Mutations in a minibinder against a MobA/VirD2-like nuclease domain

The target was a MobA/VirD2-like nuclease domain-containing protein from Enterobacterales.

Target sequence: MKGMQKIKRGKSFAGVAQYALKPGAHHKCDPVVIGGNMLGDSALELVAEFDRSKQLRPDVQKPIWHNSLRLPQGESLTNEQWKRIADDYMKRMGFGDTHLRCYVLHDDQAGQHIHIIVVV

Starting binder sequence: QEEEEDEEEEEVVALLVRLFFRLLRGKGNKEEIREFAEEASSSFKGSPRARKAAAAFADIFLSL

Modelled complex:
Amino acid sequence: MKGMQKIKRGKSFAGVAQYALKPGAHHKCDPVVIGGNMLGDSALELVAEFDRSKQLRPDVQKPIWHNSLRLPQGESLTNEQWKRIADDYMKRMGFGDTHLRCYVLHDDQAGQHIHIIVVV
Amino acid sequence: QEEEEDEEEEEVVALLVRLFFRLLRGKGNKEEIREFAEEASSSFKGSPRARKAAAAFADIFLSL
């Protein structure tokens, strides 16, 4: 289990991506996509990429898995460390390379946290 | 939202993250992580998936 995670049923990919990439009122740095196997850097681009994958892949519609991991206040990891942790976690949880995923990092004064979004 | 039954499991992973940062900052050691993981595996309740996730994070943090 991650440090702090939210599991939301019935959420669309668009809803989850918009939530994860929503800028905070007290933070001037936008959340950033730091890893995964998707090309988009914004909620709009990620949604477009997801929609295209549905057209090219006739697989059954799959749930969106949304987890988060929070660091203690004042701590940080590099993007490479975050990506390594998220990639290793995906493998250990059994999500194969064909599952679309993106890792969205929030870096604010309260500390870092990451959102892992997986199309199952 | 209605899944507050996993509160103990979320606390375990949060503590593992804190111990990992102590290790990264040179204020802790891998023994702290191992001891906590052993304690947690013997005493916390959780679904099989939650236990797998906590064990996965412990192994990840110990491997750096």
């Amino acid at each position: 289990m991650k440090g702090m995670q939210k599991i939301k049923r019935g959420k669309s990919f668009a809803g989850v991506a918009q939530y994860a990439l929503k800028p905070g009122a007290h933070h001037k740095c936008d959340p950033v996509v730091i890893g995964g196997n998707m090309l988009g850097d914004s909620a709009l681009e990620l949604v477009a990429e997801f929609d295209r994958s549905k057209q090219l892949r006739p697989d059954v519609q799959k749930p969106i898995w949304h987890n988060s991991l929070r660091l203690p206040q004042g701590e940080s990891l590099t993007n490479e460390q975050w990506k390594r942790i998220a990639d290793d976690y995906m493998k250990r949880m059994g999500f194969g390379d064909t599952h679309l995923r993106c890792y969205v990092l929030h870096d604010d004064q309260a500390g870092q946290h990451i959102h892992i979004i997986v199309v199952v | 939202q209605e899944e507050e039954e996993d509160e103990e499991e979320e606390e375990v992973v949060a503590l593992l993250v804190r111990l990992f940062f102590r290790l990264l900052r040179g204020k802790g050691n891998k023994e702290e992580i191992r001891e906590f993981a052993e304690e947690a595996s013997s005493s916390f309740k959780g679904s099989p998936r939650a236990r797998k996730a906590a064990a996965a994070f412990a192994d990840i943090f110990l491997s750096l």

Nothing was measured in the laboratory; all structures and all effects on binding are computed predictions.

1. V17I+R18A came out ahead of the starting design in the prediction. In the binder's first helix, Val17 had packed against the target's Leu69, Leu71 and Pro72, whereas Ile17 kept only Leu69. Ala18 grazed Pro72, as the arginine had. The pose shifted, bringing the binder's Asp6 into a backbone hydrogen bond with target Arg9, and its Glu7 against target Lys8. The benefit may have come from this repositioning. The pair became the baseline.

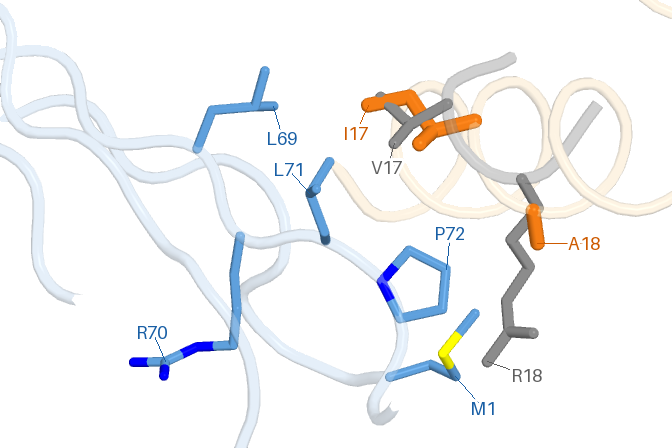
V17I+R18A beside target Leu69, Leu71 and Pro72, with old side chains in gray, new ones in orange and target residues in blue. In every panel, a dashed line is a polar contact in that particular model; a bond that most other predictions lack is treated as absent in the text.

2. E7D+A50V was a much poorer predicted binder than the baseline, with no reliable pose. The binder's Glu7 had rested against target Lys8, and Ala50, in the third helix, had just reached target Gln5, Ile7 and Trp65. Aspartate keeps the charge but shortens the reach, while valine adds branched bulk that helices tolerate less well. Either could have contributed.

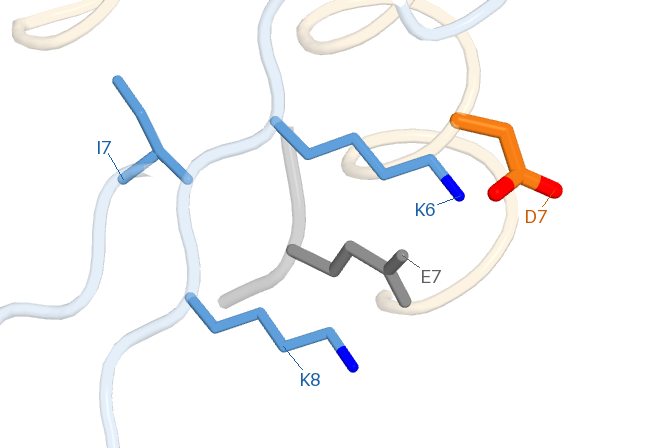
E7D overlaid on the baseline pose, near target Lys6, Ile7 and Lys8.

3. E4L+A53D fell far behind in the prediction and could not be placed with confidence. The binder's Glu4, in the N-terminal loop, had only brushed the target, but Ala53 had packed against target Tyr89 and Met93. A carboxylate is costly to strip of water beside such nonpolar groups, so a poor fit at position 53 was the likelier cause.

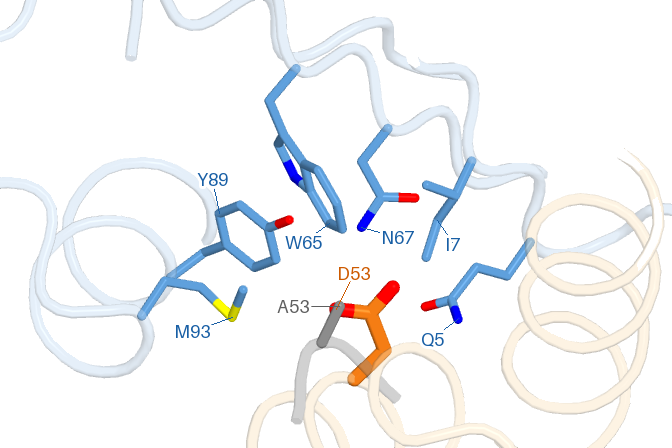
A53D overlaid on the baseline pose, near target Trp65, Tyr89 and Met93.

4. With F21Y+R25F+A56K, predicted binding was greatly reduced, and no dependable complex emerged. The binder's Phe21 had lain against target Leu71, Pro72, Glu75 and Leu77, with Arg25 forming a salt bridge to Glu75. The mutations added a hydroxyl to that ring and removed the bridging charge. They also put a lysine where Ala56 had packed against the positively charged target Arg92. All three were plausible liabilities.

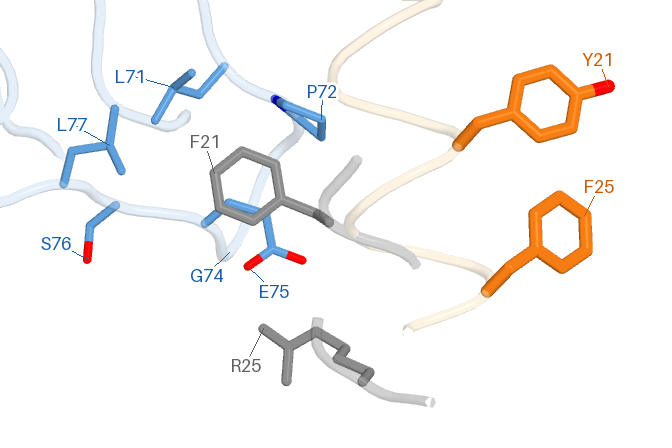
F21Y+R25F overlaid on the baseline pose, near target Leu71, Pro72, Glu75 and Leu77.

5. E10I+F21I+F57L made the modelled interaction weaker. Ile21 retained only Glu75 of the phenylalanine's target partners. In the third helix, Phe57 had spanned target Gln5, Asn67, Leu69, Ile85, Tyr89 and Ile116, but Leu57 met only Tyr89. Ile10 packed along target Met4 to Lys6 without the backbone hydrogen bond that Glu10 had made to Gln5. The pose shifted, and the binder's Asp6 and Glu7 lost their contacts. Shrinking both aromatic residues together probably cost too much packing.

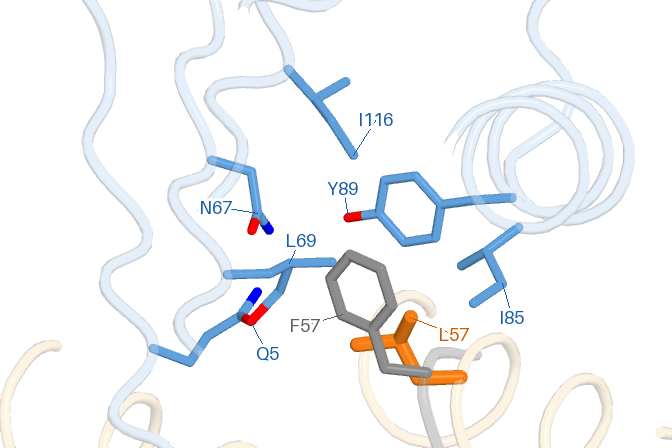
F57L among target Leu69, Ile85, Tyr89 and Ile116.

6. E7D+A14V was predicted to be harmful. The shorter Asp7 made no lasting contact where Glu7 had met target Lys8, and Val14 merely grazed target Gly3 in place of Met4. The binder's Asp6 and Glu8 also lost their backbone hydrogen bonds to target Arg9 and Ile7. The hold on the target's N-terminal stretch seemed to have loosened without compensation.

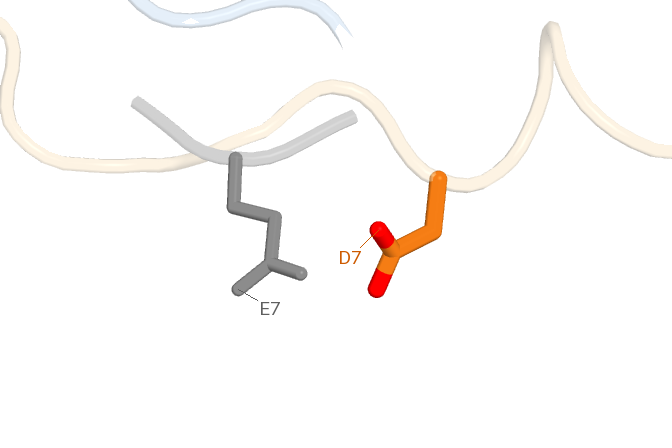
E7D, with the baseline binder overlaid on the new pose and no target residue near enough to draw.

7. E2Q+E4N+A14I came out behind in the prediction. Ile14 packed against target Met4, which the alanine had hardly reached, and the binder's Ile17 gained target Leu71. In the loop, however, Gln2 only skimmed the target and Asn4 had no stable partner, while the binder's Asp6 and Glu7 let go of target Arg9 and Lys8. Removing two negative charges near this basic segment may have outweighed the added packing.

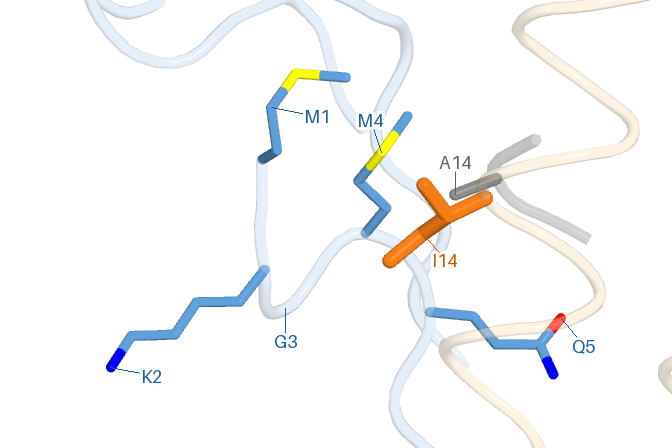
A14I beside target Gly3, Met4 and Gln5.

8. For E8N+A54R+F61H, the modelled interaction became far weaker, leaving no credible pose. The binder's Glu8 had made a salt bridge to target Arg9 and a backbone hydrogen bond to Ile7, and Phe61 had packed against target Leu69, Leu77 and Ile85. Asparagine cannot form that salt bridge, and histidine is a polar substitute in so greasy a patch. Arg54 also added bulk where alanine had lain close to target Gln5.

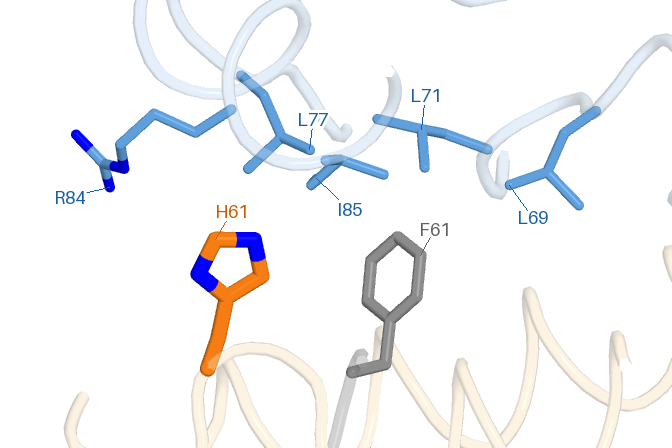
F61H overlaid on the baseline pose, near target Leu69, Leu77 and Ile85.

9. E7M+I60P+L64M was predicted to be very harmful, and its placement was uncertain. The binder's Ile60 had packed along a target helix, against Ile85, Asp88, Tyr89 and Arg92. Proline offers less surface and lacks the amide hydrogen that a helix needs, so it probably disturbed both the contact and the binder's third helix. The methionines replaced more limited contacts, with target Lys8 and Ile85.

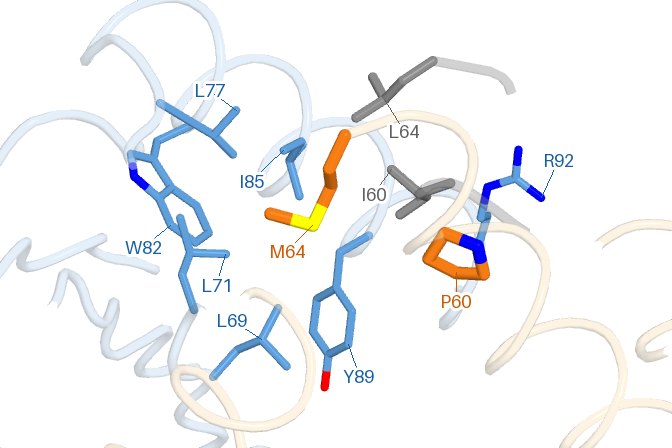
I60P+L64M overlaid on the baseline pose, near target Ile85, Tyr89 and Arg92.

10. With E3F+L15D+I17F, predicted binding was improved. Glu3 had lacked a steady partner, but Phe3 packed against target Val16. Phe17 exchanged the isoleucine's contact with target Leu69 for Leu71 and Trp82, while position 15 stayed clear of the target. The binder's Lys52 gained a hydrogen bond to the backbone of target Met93, and Ala56 reached Tyr89, although a few contacts elsewhere were lost. The two new rings on hydrophobic surface offered a reasonable explanation, though neither was tested alone. This candidate became the baseline.

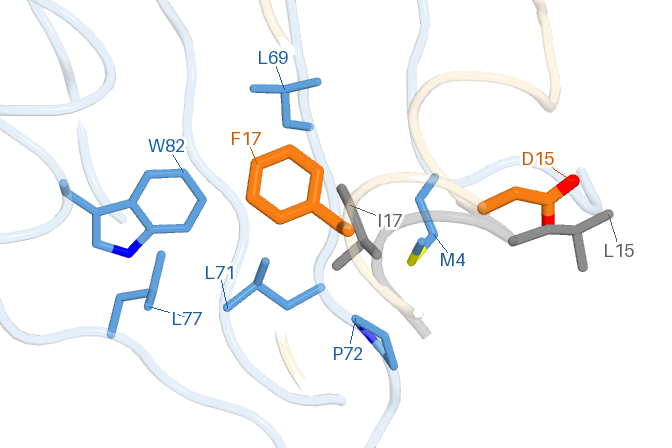
I17F+L15D with target Leu69, Leu71, Pro72 and Trp82.

11. D6S+F21I+R49L came out far behind the new baseline in the prediction. Phe21 had covered target Leu71, Glu75, Ser76 and Leu77; Ile21 reached only Leu71 and Pro72. Leu49 gave up the arginine's packing on target Ile7 and Arg9, and relieving the like-charge pairing with Arg9 did not rescue the candidate. Ser6 made no lasting contact. As the pose moved, the binder's Ala53 lost target Tyr89 and Met93, and Phe57 lost Ile85, suggesting that the third helix was less well seated.

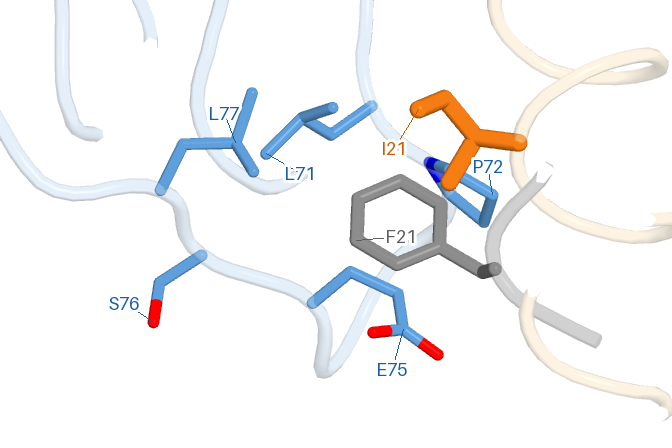
F21I beside target Leu71, Pro72, Glu75 and Leu77.

12. E4V+F20S+F21L gave a much poorer predicted binder that had no trustworthy pose. The binder's Glu4 had been peripheral, and Phe20 had only brushed target Leu77 and Ile85, though its ring may have supported the binder's own fold. Leucine kept position 21 hydrophobic but lacked the broad, flat face that had covered target Leu71 and Glu75 to Leu77.

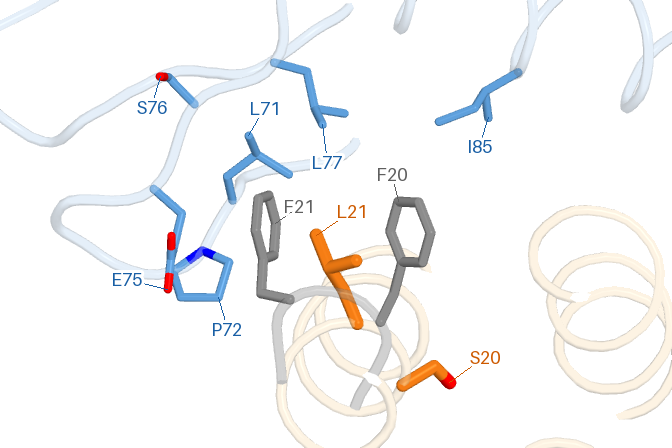
F21L+F20S overlaid on the baseline pose, near target Leu71, Leu77 and Ile85.

13. Under V13F+F17L+F21N, the modelled interaction grew much weaker. Phe13 packed against target Gln5, just as the valine had. Leu17 met target Met4 and Leu69 instead of Leu71 and Trp82, and the small, polar Asn21 kept only Glu75. Neither position now covered target Leu71, and the binder's Ala56 lost Tyr89. The new ring at position 13 apparently could not replace those removed farther along the helix.

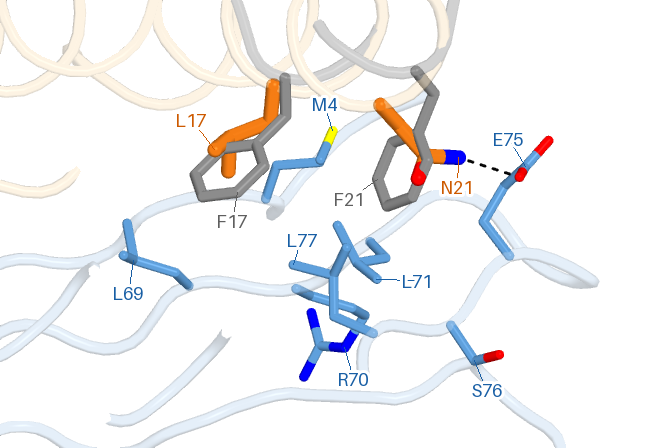
F17L+F21N with target Met4, Leu69, Leu71 and Glu75.

14. E8P+A53Q+F57N reduced predicted binding sharply, and no confident arrangement was found. The binder's Ala53 and Phe57 had together covered target Leu69, Ile85, Tyr89 and Met93. Polar amides would probably find few hydrogen-bond partners on that largely nonpolar surface. Pro8, replacing a glutamate that scarcely met the target, may also have altered the start of the first helix.

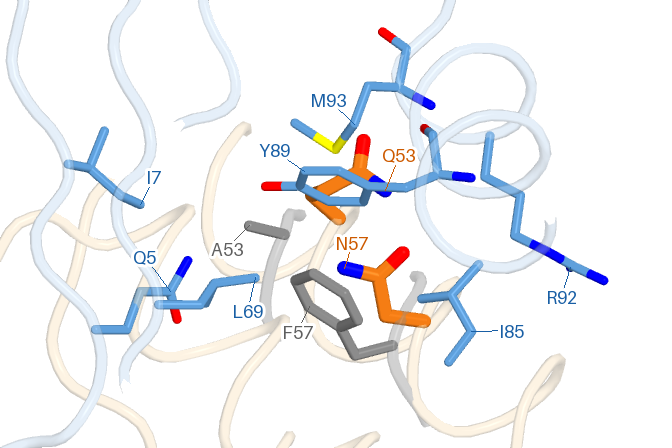
A53Q+F57N overlaid on the baseline pose, near target Leu69, Ile85, Tyr89 and Met93.

15. E4F+A53I+S63D was predicted to be strongly harmful. Yet Phe4 gained packing and a backbone hydrogen bond with target Trp65, Ile53 kept the alanine's contacts with target Tyr89 and Met93, and Asp63 formed a salt bridge with target Arg92. The pose shifted, and the binder's Phe21 lost target Ser76. These contacts did not explain so large a decline, although every enlargement of Ala53 had now fared badly, hinting at limited room.

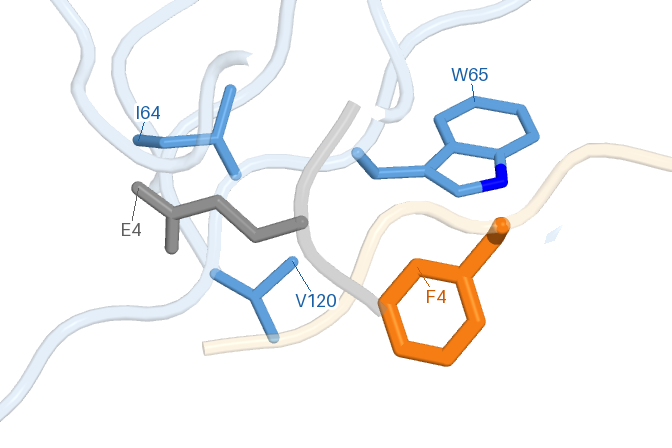
E4F near target Ile64, Trp65 and Val120, with the baseline binder overlaid on the new pose.

16. E5Q+S63R was a poorer predicted binder. Gln5 left the glutamate's partner, target Arg9, to pack on Trp65 and hydrogen-bond to the backbone of His66. Arg63 placed a positive charge near target Arg92, which the serine had barely reached. In the shifted pose, the binder's Phe17 gained target Ile85 while Phe57 lost it. Repulsion may have contributed, but the opposite charge at position 63 had also appeared in an unfavorable candidate.

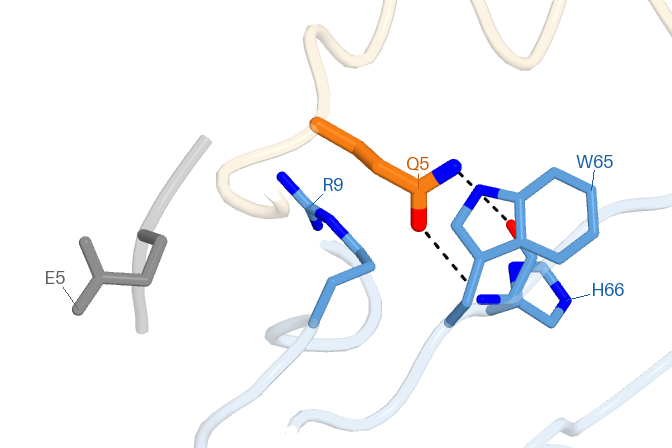
E5Q near target Arg9, Trp65 and His66, with the baseline binder overlaid on the new pose.

17. With E7L+E8Y+L64F, predicted binding was reduced. Neither Leu7 nor Tyr8 found a stable partner, so Glu7's contact with target Lys8 went unreplaced. Phe64 did pack against target Ile85, and the altered pose allowed salt bridges from the binder's Glu10 and Asp15 to target Lys11 and Arg70. However, the binder's Phe17 lost target Leu71 and Phe21 lost Ser76. Exposed ion pairs may have been poor compensation for that packing.

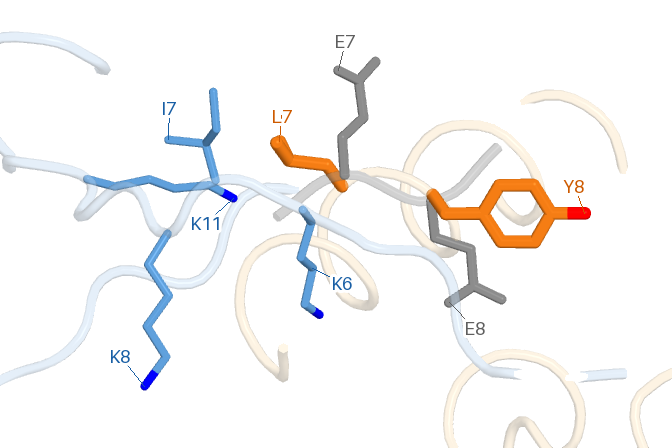
E7L+E8Y near target Lys6, Ile7, Lys8 and Lys11.

18. Q1N+E10T+F57L made the modelled interaction stronger. Asn1 and Thr10 had no steady target contact, and Leu57 kept target Leu69 and Tyr89 while releasing Ile85. The pose shifted: the binder's Glu5 and Glu9 formed hydrogen bonds to Ser68 and Asn67 on a target strand, and Val13 packed against Leu69, though Ala53 lost Met93. These new contacts may have supplied the gain. F57L had also been in candidate 5, but here Phe21 was intact and Phe17 present, so leucine seemed acceptable in this setting. The mutations were carried forward.

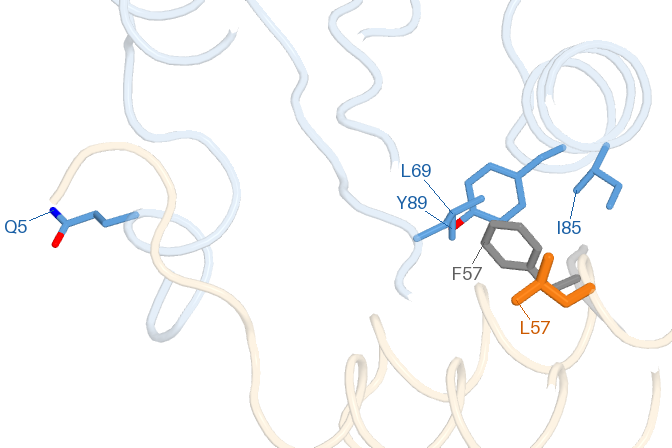
F57L beside target Leu69, Ile85 and Tyr89.

19. E2M+E5H+F21K fell far behind that baseline in the prediction, with no convincing pose. The binder's Glu2 had packed against target Tyr19, and Glu5 had paired its hydrogen bond to Ser68 with a salt bridge to Arg70, which histidine could not reproduce. Lys21 might in principle have paired with target Glu75, but it brought charge to where the ring had covered Leu71 and Leu77.

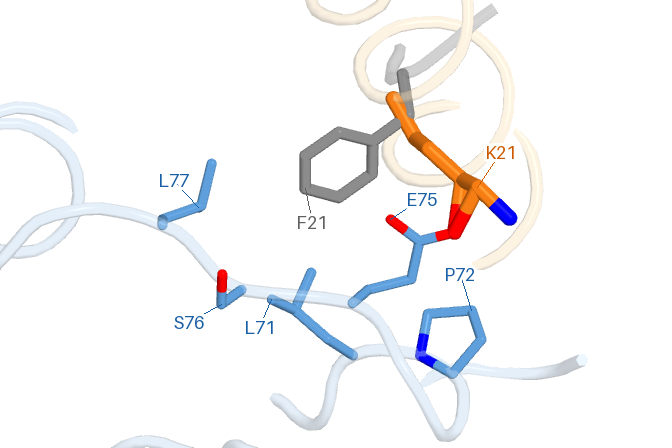
F21K overlaid on the baseline pose, near target Leu71, Glu75 and Leu77.

Candidate 18 was the best overall, a far better predicted binder than the starting design, with a confidently modelled interface. It carried Q1N, E3F, E10T, L15D, V17F, R18A and F57L.

Final binder sequence: NEFEEDEEETEVVADLFALFFRLLRGKGNKEEIREFAEEASSSFKGSPRARKAAAALADIFLSL

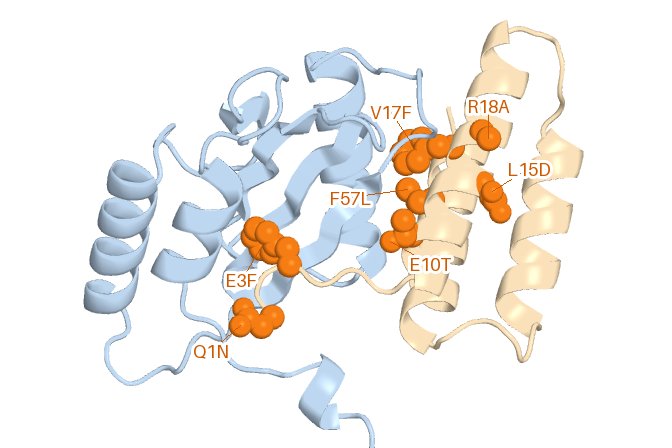
The final complex, with the target in pale blue, the binder in pale orange and side chains that differ from the start as orange spheres.

The predictions favored hydrophobic coverage of the target's Leu69, Leu71, Leu77, Trp82, Ile85 and Tyr89. On the binder's first helix, this meant phenylalanines at 17 and 21, supported by Val13. On the third, it meant small alanines at 53 and 56, leucine or phenylalanine at 57, and isoleucine at 60. In the N-terminal loop, Phe3 added an aromatic contact with target Val16, Tyr19, Ala20, His66 and His115.

Around this packing, the predictions favored matched polar partners: binder Glu5 with target Ser68 and Arg70, Glu9 with Asn67, Arg25 with Glu75, and Asp59 with Arg92. They disfavored every candidate that replaced Phe21, enlarged Ala53, put polar residues at 57 or 61, or introduced proline into a helix. Extra peripheral contacts did not reliably help. Because mutations always came in groups, these preferences are inferences from recurring patterns and the final modelled contacts.